A phenylalanine, set among leucines and bordered by arginines and lysines, marks the binding site on this target, a plasmid stabilization system protein from Thermodesulfobacteriota. All structures and binding effects described here are computed, not measured in a laboratory.

Target sequence: MGRALVISKKANAFIVSLPESQRKKIKEAVTRLLAGDFEGLDIKKLQPHPHDFRLRVSGVRILFTSEPERLFIFKAGLRGDVYK

Starting design, a 69-residue minibinder: MTLEEAEREFFRAFRRLEDDAADDIWYLVARAEIDYTPEEEARIRRYLARYSRRQRRAFWRYLDRLAAQ

Computed backbone of the complex, before any changes:
């Protein structure tokens, strides 16, 4: 039985605004996370909260909380928004 | 100062960070937006002590503008 996926309104709006290629890669990575498959994913544990993580896919950062019953995506953004 | 101006100053102040360090700073902003308490503020201030006064100022200005929405 997989975990429920919950996405904040702001994170969802950002992801939906991305080009299809990036959205597809994000969907694939998140599907793997929900299934417990972390192999090869660019994931970093965040401090100080024990269950917060950052997934990086195609230059997109996704911040999420991993809980026993759900995976909660609370922020998403581009790495390069201010470097241009 | 507008939110857009504070945001530009924030990302400019931290633009030279390695990706992981930049993500840590971005995470602190995101966490404060969700759950801003005196305890979280204290932790953020302790973490930011490793950065310059200009960087700390840009961080707090950005957070202030986000909270004003």
């Amino acid at each position: 039985m997989g975990r429920a996926l919950v996405i904040s309104k702001k994170a969802n709006a950002f992801i939906v605004s991305l080009p299809e290629s990036q959205r597809k890669k994000i969907k694939e990575a998140v599907t793997r996370l929900l299934a417990g498959d972390f192999e090869g994913l660019d994931i970093k544990k965040l401090q100080p909260h024990p269950h917060d993580f950052r997934l990086r896919v195609s230059g997109v950062r996704i911040l999420f909380t991993s809980e026993p019953e759900r995976l909660f995506i609370f922020k998403a953004g581009l790495r390069g928004d201010v470097y241009k | 100062m507008t939110l857009e101006e504070a945001e530009r100053e924030f990302f400019r102040a931290f633009r030279r960070l390695e990706d992981d360090a930049a993500d840590d700073i971005w995470y602190l902003v995101a966490r404060a937006e969700i759950d801003y308490t005196p305890e979280e503020e204290a932790r953020i201030r302790r973490y930011l002590a490793r950065y310059s006064r200009r960087q700390r100022r840009a961080f707090w200005r950005y957070l202030d503008r986000l909270a004003a929405q």

The binder's second helix lies across the site. Its Trp26 and Tyr27 rest on the patch around target Leu63 and Phe74, while its Asp19, Asp20, Asp23 and Asp24 pair with the target's positive charges. Each round makes one change to the current lead, the best design so far.

## Round 1: position 43

Is predicted binding to the target lower or higher after Arg43→Tyr?

Result: Higher, and the change is carried forward. In the binder's third helix, arginine touches target Pro48, whereas tyrosine lies against both Gln47 and Pro48. Binder Glu40 trades its hydrogen bond to target His49 for contact with Pro48. A flat ring probably covers this target loop better than a flexible, charged chain.

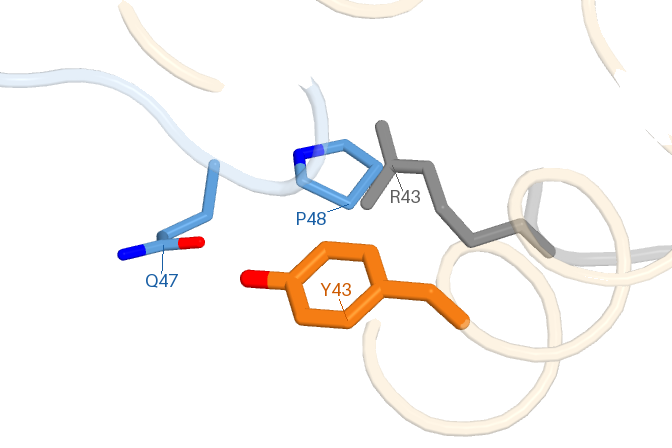
Arg43→Tyr beside target Gln47 and Pro48, with the old side chain gray, the new one orange and target residues blue. Each close-up shows one of several predicted models, with close polar atoms joined by dashes; the discussion ignores those that don't recur across predictions.

## Round 2: position 27

Does Tyr27→Gln weaken predicted binding?

Result: Yes, it does, so tyrosine stays. Its ring contacts target Leu46, Gln47, Asp52, Leu63 and Phe74, and it hydrogen-bonds to Asp52. Glutamine finds hydrogen bonds to target His49 and the Gln47 backbone but loses Asp52 and Leu63. The new bonds apparently cannot make up for the ring's fit.

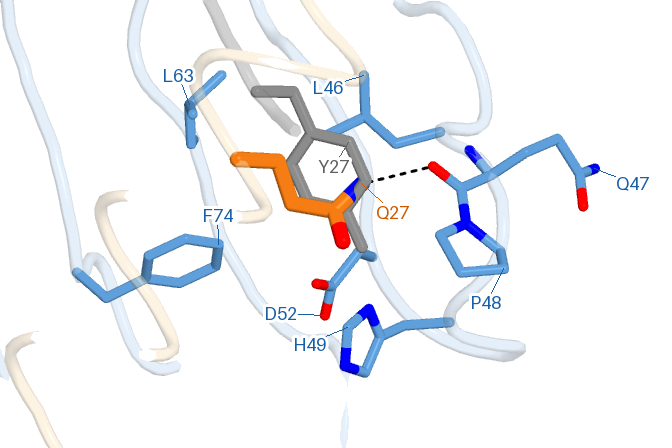
Tyr27→Gln among target residues including Leu46, His49, Asp52, Leu63 and Phe74.

## Round 3: position 43

Does modelled binding rise after Tyr43→Phe?

Result: No, it stays flat, and the current lead keeps tyrosine. Phenylalanine rests on target Gln47 and Pro48 just as tyrosine does. This suggests that the ring supplies the benefit here and the hydroxyl adds little.

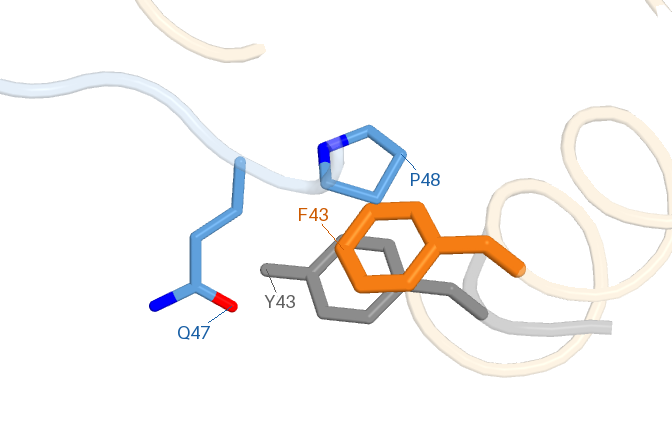
Tyr43→Phe next to target Gln47 and Pro48.

## Round 4: position 24

Is Asp24→Val expected to hurt the interaction with the target?

Result: No, the interaction probably stays the same, and the change is not kept. Aspartate forms a salt bridge from the second helix to target Lys44, while valine only grazes Lys44 and Leu46. This particular charge pair seems dispensable.

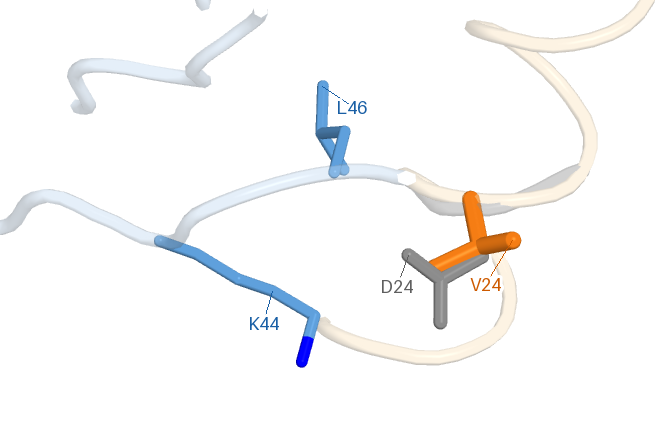
Asp24→Val near target Lys44 and Leu46.

## Round 5: position 20

Is computed binding lower or higher after Asp20→Leu?

Result: Much lower, so aspartate remains. It forms salt bridges with target Arg54 and Arg56, and its backbone hydrogen-bonds to target Lys44. The leucine variant cannot be placed reliably on the target, so its contacts are unknown. Removing a negative charge beside these arginines is the likely cause.

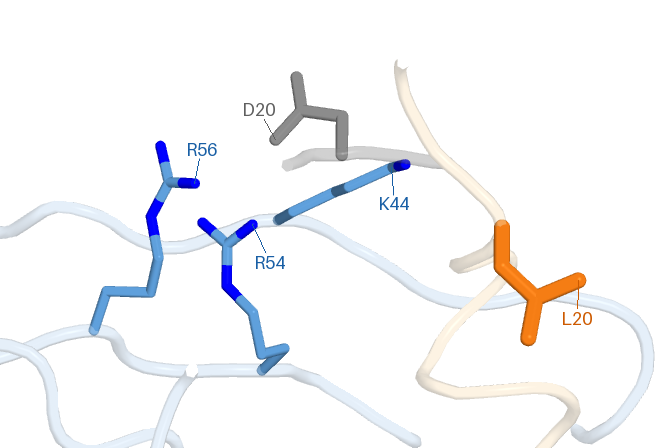
Asp20→Leu, with the variant laid onto the earlier design's pose, near target Lys44, Arg54 and Arg56.

## Round 6: position 40

Does Glu40→Leu weaken modelled binding?

Result: No, it is predicted to strengthen it, and Leu40 joins the current lead. Both side chains reach from the third helix to target Pro48, and no new contact appears. Leucine plausibly suits proline's nonpolar ring better than a charged glutamate, which is costly to shield from water.

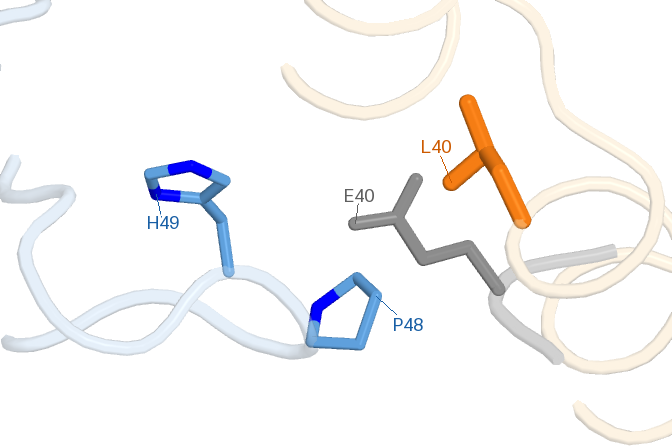
Glu40→Leu beside target Pro48 and His49.

## Round 7: position 49

Does predicted binding rise after the binder change Ala49→Arg?

Result: No, it holds level, and alanine stays. Neither residue makes lasting contact with the target from this third-helix position, so the added charge probably lies too far away to matter.

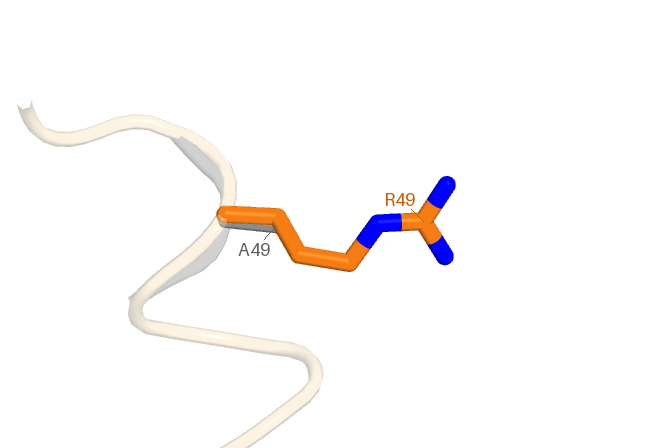
Ala49→Arg, with no target residue close enough to be drawn.

## Round 8: position 7

Is Glu7→Gln predicted to harm the interaction?

Result: No, it probably makes no difference, and the current lead stands. Glutamate, in the first helix, has no steady partner on the target. Glutamine touches the target's last residue, Lys84, but that contact appears to add little.

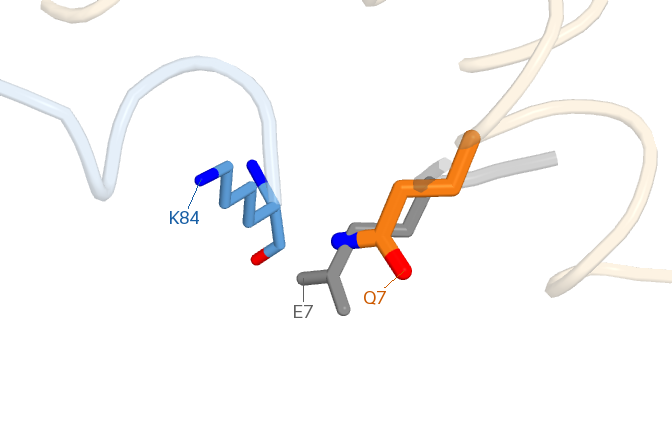
Glu7→Gln near target Lys84.

## Round 9: position 4

Is predicted binding lower or higher after Glu4→Asp?

Result: Neither; it is essentially the same, so glutamate stays. The change shortens an acidic side chain near the start of the first helix, and neither version holds on to the target.

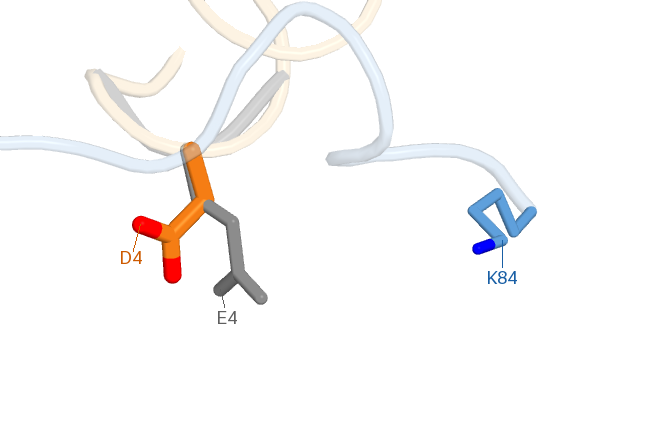
Glu4→Asp, shown with target Lys84.

## Round 10: position 4

Does Glu4→Gln weaken computed binding?

Result: No, it looks unaffected, and the change is set aside. Glutamine removes the charge while keeping roughly the same size. Like glutamate, it has no persistent target contact, which suggests that charge is unimportant here.

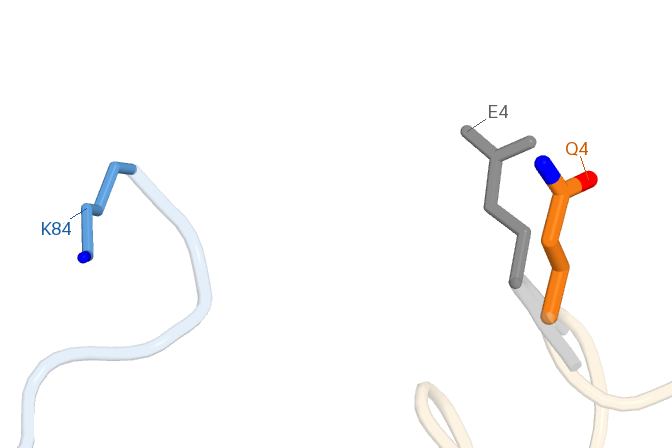
Glu4→Gln, shown with target Lys84.

## Round 11: position 4

Does modelled binding rise after Glu4→Trp?

Result: No, it stays flat, and glutamate is retained. Even this large ring finds no stable partner, although binder Phe11 picks up a contact with target Gly80. With shorter, neutral and bulky replacements all behaving alike, position 4 appears to lie outside the interface.

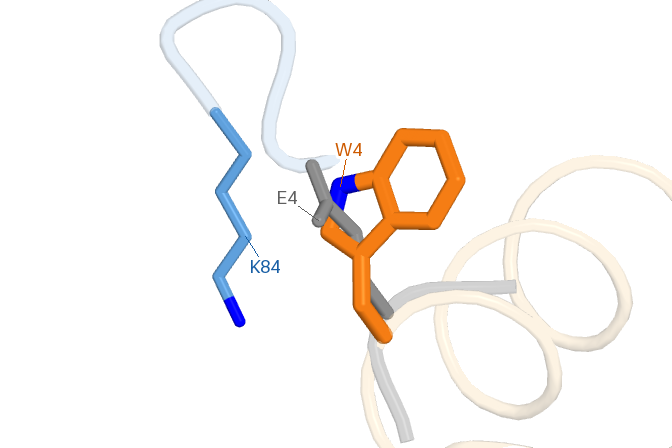
Glu4→Trp, shown with target Lys84.

## Round 12: position 10

Is Phe10→Lys expected to hurt the interaction with the target?

Result: No, it should actually help, and Lys10 is carried forward. Phenylalanine makes no lasting target contact from the first helix, whereas lysine hydrogen-bonds to the backbone of target Lys84. Target Tyr83 also gains hydrogen bonds with the backbone of binder Leu17 and with both the backbone and side chain of binder Asp19. The long, positive side chain may help settle the target's C-terminal end against the binder.

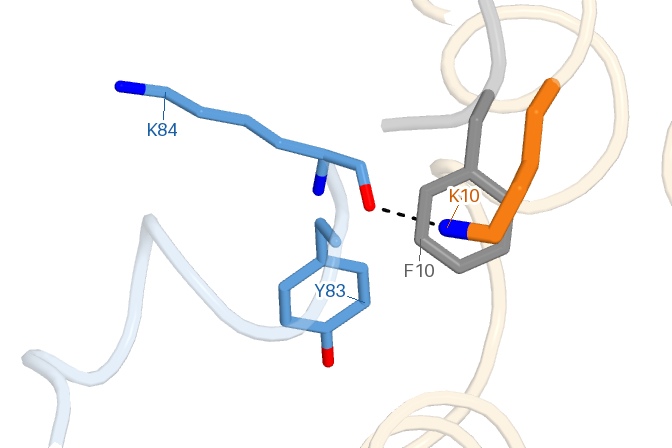
Phe10→Lys beside target Tyr83 and Lys84.

## Round 13: position 17

Is computed binding lower or higher after Leu17→Tyr?

Result: Far lower, so leucine stays. It sits in the loop before the second helix, where its backbone hydrogen-bonds to target Tyr83. Tyrosine loses that bond, and the bonds from binder Lys10 to target Lys84 and from binder Asp19 to Tyr83 go too. Since the original contact uses the backbone, leucine's side chain may act indirectly by shaping the loop.

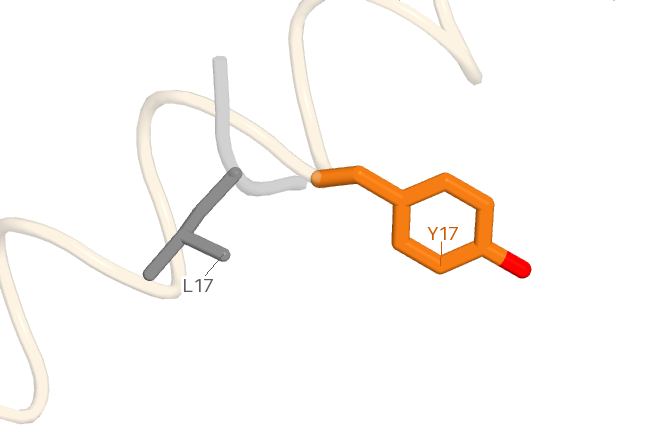
Leu17→Tyr, with the old binder laid onto the new pose and no target residue close enough to be drawn.

## Round 14: position 27

Does Tyr27→Arg weaken predicted binding?

Result: Yes, severely, and the current lead is unchanged. Arginine could in principle pair with target Asp52, but the variant has no dependable bound arrangement to inspect. Together with the glutamine result, this suggests that the patch formed by target Leu46, Leu63 and Phe74 prefers an aromatic ring to a flexible polar chain.

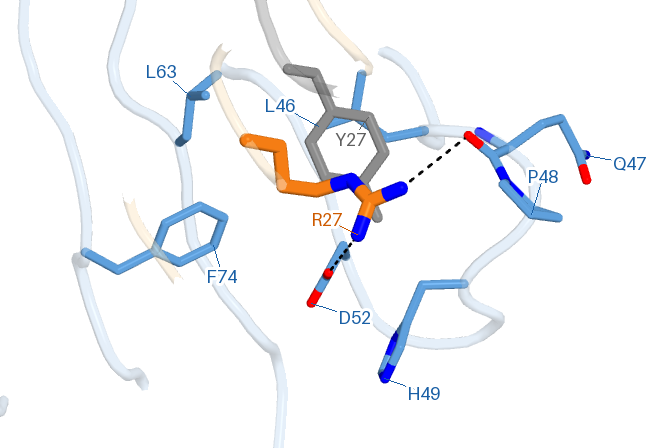
Tyr27→Arg among target residues including Leu46, Asp52, Leu63 and Phe74.

## Round 15: position 22

Does modelled binding rise after Ala22→Arg?

Result: No, it falls, so alanine is kept. This small second-helix residue sits against target Tyr83, while arginine meets target Gly80 and Val82 instead. Binder Lys10 moves its hydrogen bond from the backbone of target Lys84 to that of Val82. Binder Leu17 loses its bond to Tyr83, and binder Asp19 exchanges its salt bridge with target Arg61 for a backbone bond to target Arg56. The extra bulk probably displaces the target's C-terminal end.

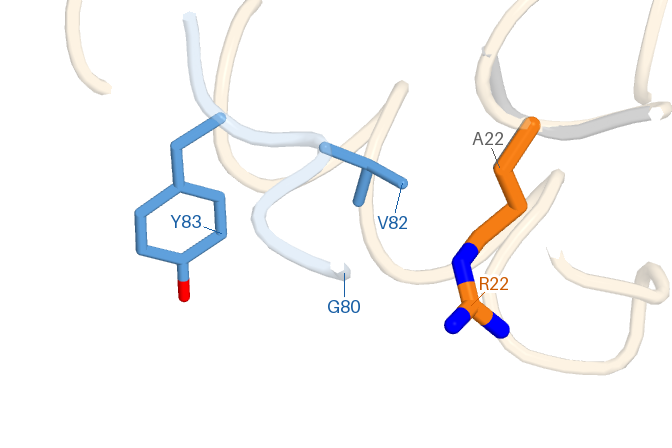
Ala22→Arg near target Gly80, Val82 and Tyr83.

## Round 16: position 31

Is Arg31→Met predicted to harm the interaction?

Result: No, it probably stays the same, and arginine remains. From the second helix, arginine touches and hydrogen-bonds to target His49 and forms a salt bridge with target Asp52. Methionine gives up the polar bonds but lies against His49 and target Phe74, so nonpolar contact may offset the loss.

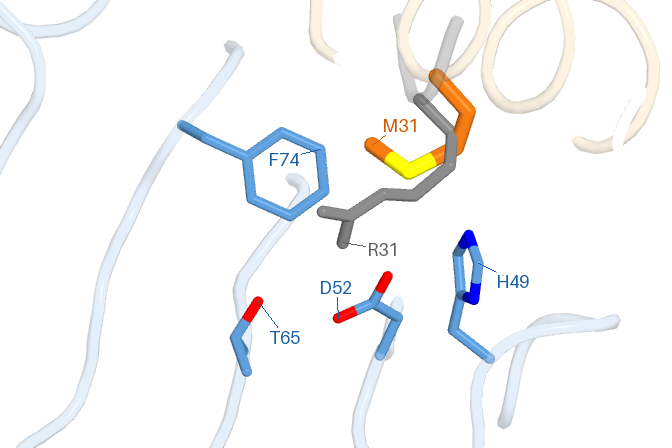
Arg31→Met among target His49, Asp52, Thr65 and Phe74.

## Round 17: position 17

Is predicted binding lower or higher after Leu17→Asp?

Result: Much lower, and leucine again stays. Aspartate makes no stable target contact, and the same hydrogen bonds to target Tyr83 and Lys84 vanish as with tyrosine. That a small acid and a large aromatic fare alike supports a structural role for leucine in the loop, though the contacts do not establish it.

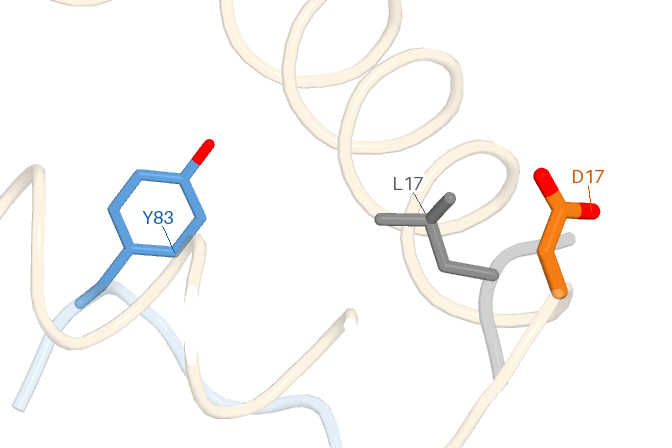
Leu17→Asp, shown with target Tyr83.

## Which design ranks highest?

The best design carries Phe10→Lys/Glu40→Leu/Arg43→Tyr. It is predicted to bind far better than the starting design, and its interface is modelled with confidence.

Final sequence: MTLEEAEREKFRAFRRLEDDAADDIWYLVARAEIDYTPELEAYIRRYLARYSRRQRRAFWRYLDRLAAQ

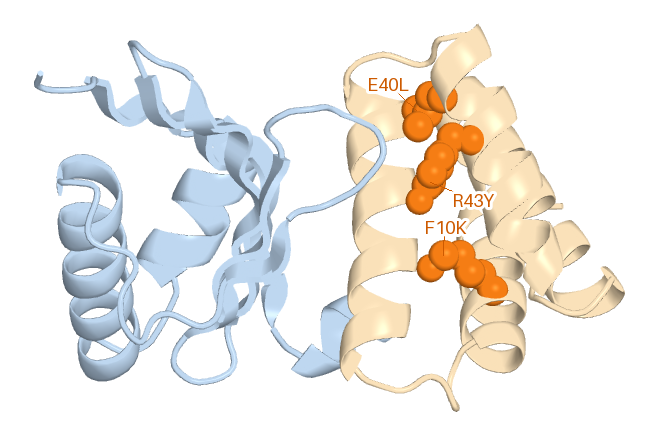
The whole final complex, with the target pale blue, the binder pale orange and the side chains of Phe10→Lys/Glu40→Leu/Arg43→Tyr as orange spheres.

## What does this target want from a binder?

The predictions favor a central helix that combines acidic and aromatic side chains. Binder Asp19, Asp20 and Asp23 meet the target's Arg54, Arg56, Arg61 and Arg79, while binder Trp26 and Tyr27 cover the patch around target Leu63 and Phe74. Of these binder residues, only Asp20 and Tyr27 are tested directly; the case for the others rests on their contacts.

On one flank, the target loop around Pro48 favors a nonpolar side chain at binder position 40 and an aromatic ring at 43. On the other, target Tyr83 and Lys84 are best served by lysine at binder position 10, leucine at 17 and a small alanine at 22. Binder positions 4, 7, 24, 31 and 49 tolerate the replacements tried.

The predictions argue against trading the charge at position 20 for a nonpolar group, swapping the ring at 27 for a flexible polar chain, putting tyrosine or aspartate at 17, or crowding 22 with arginine.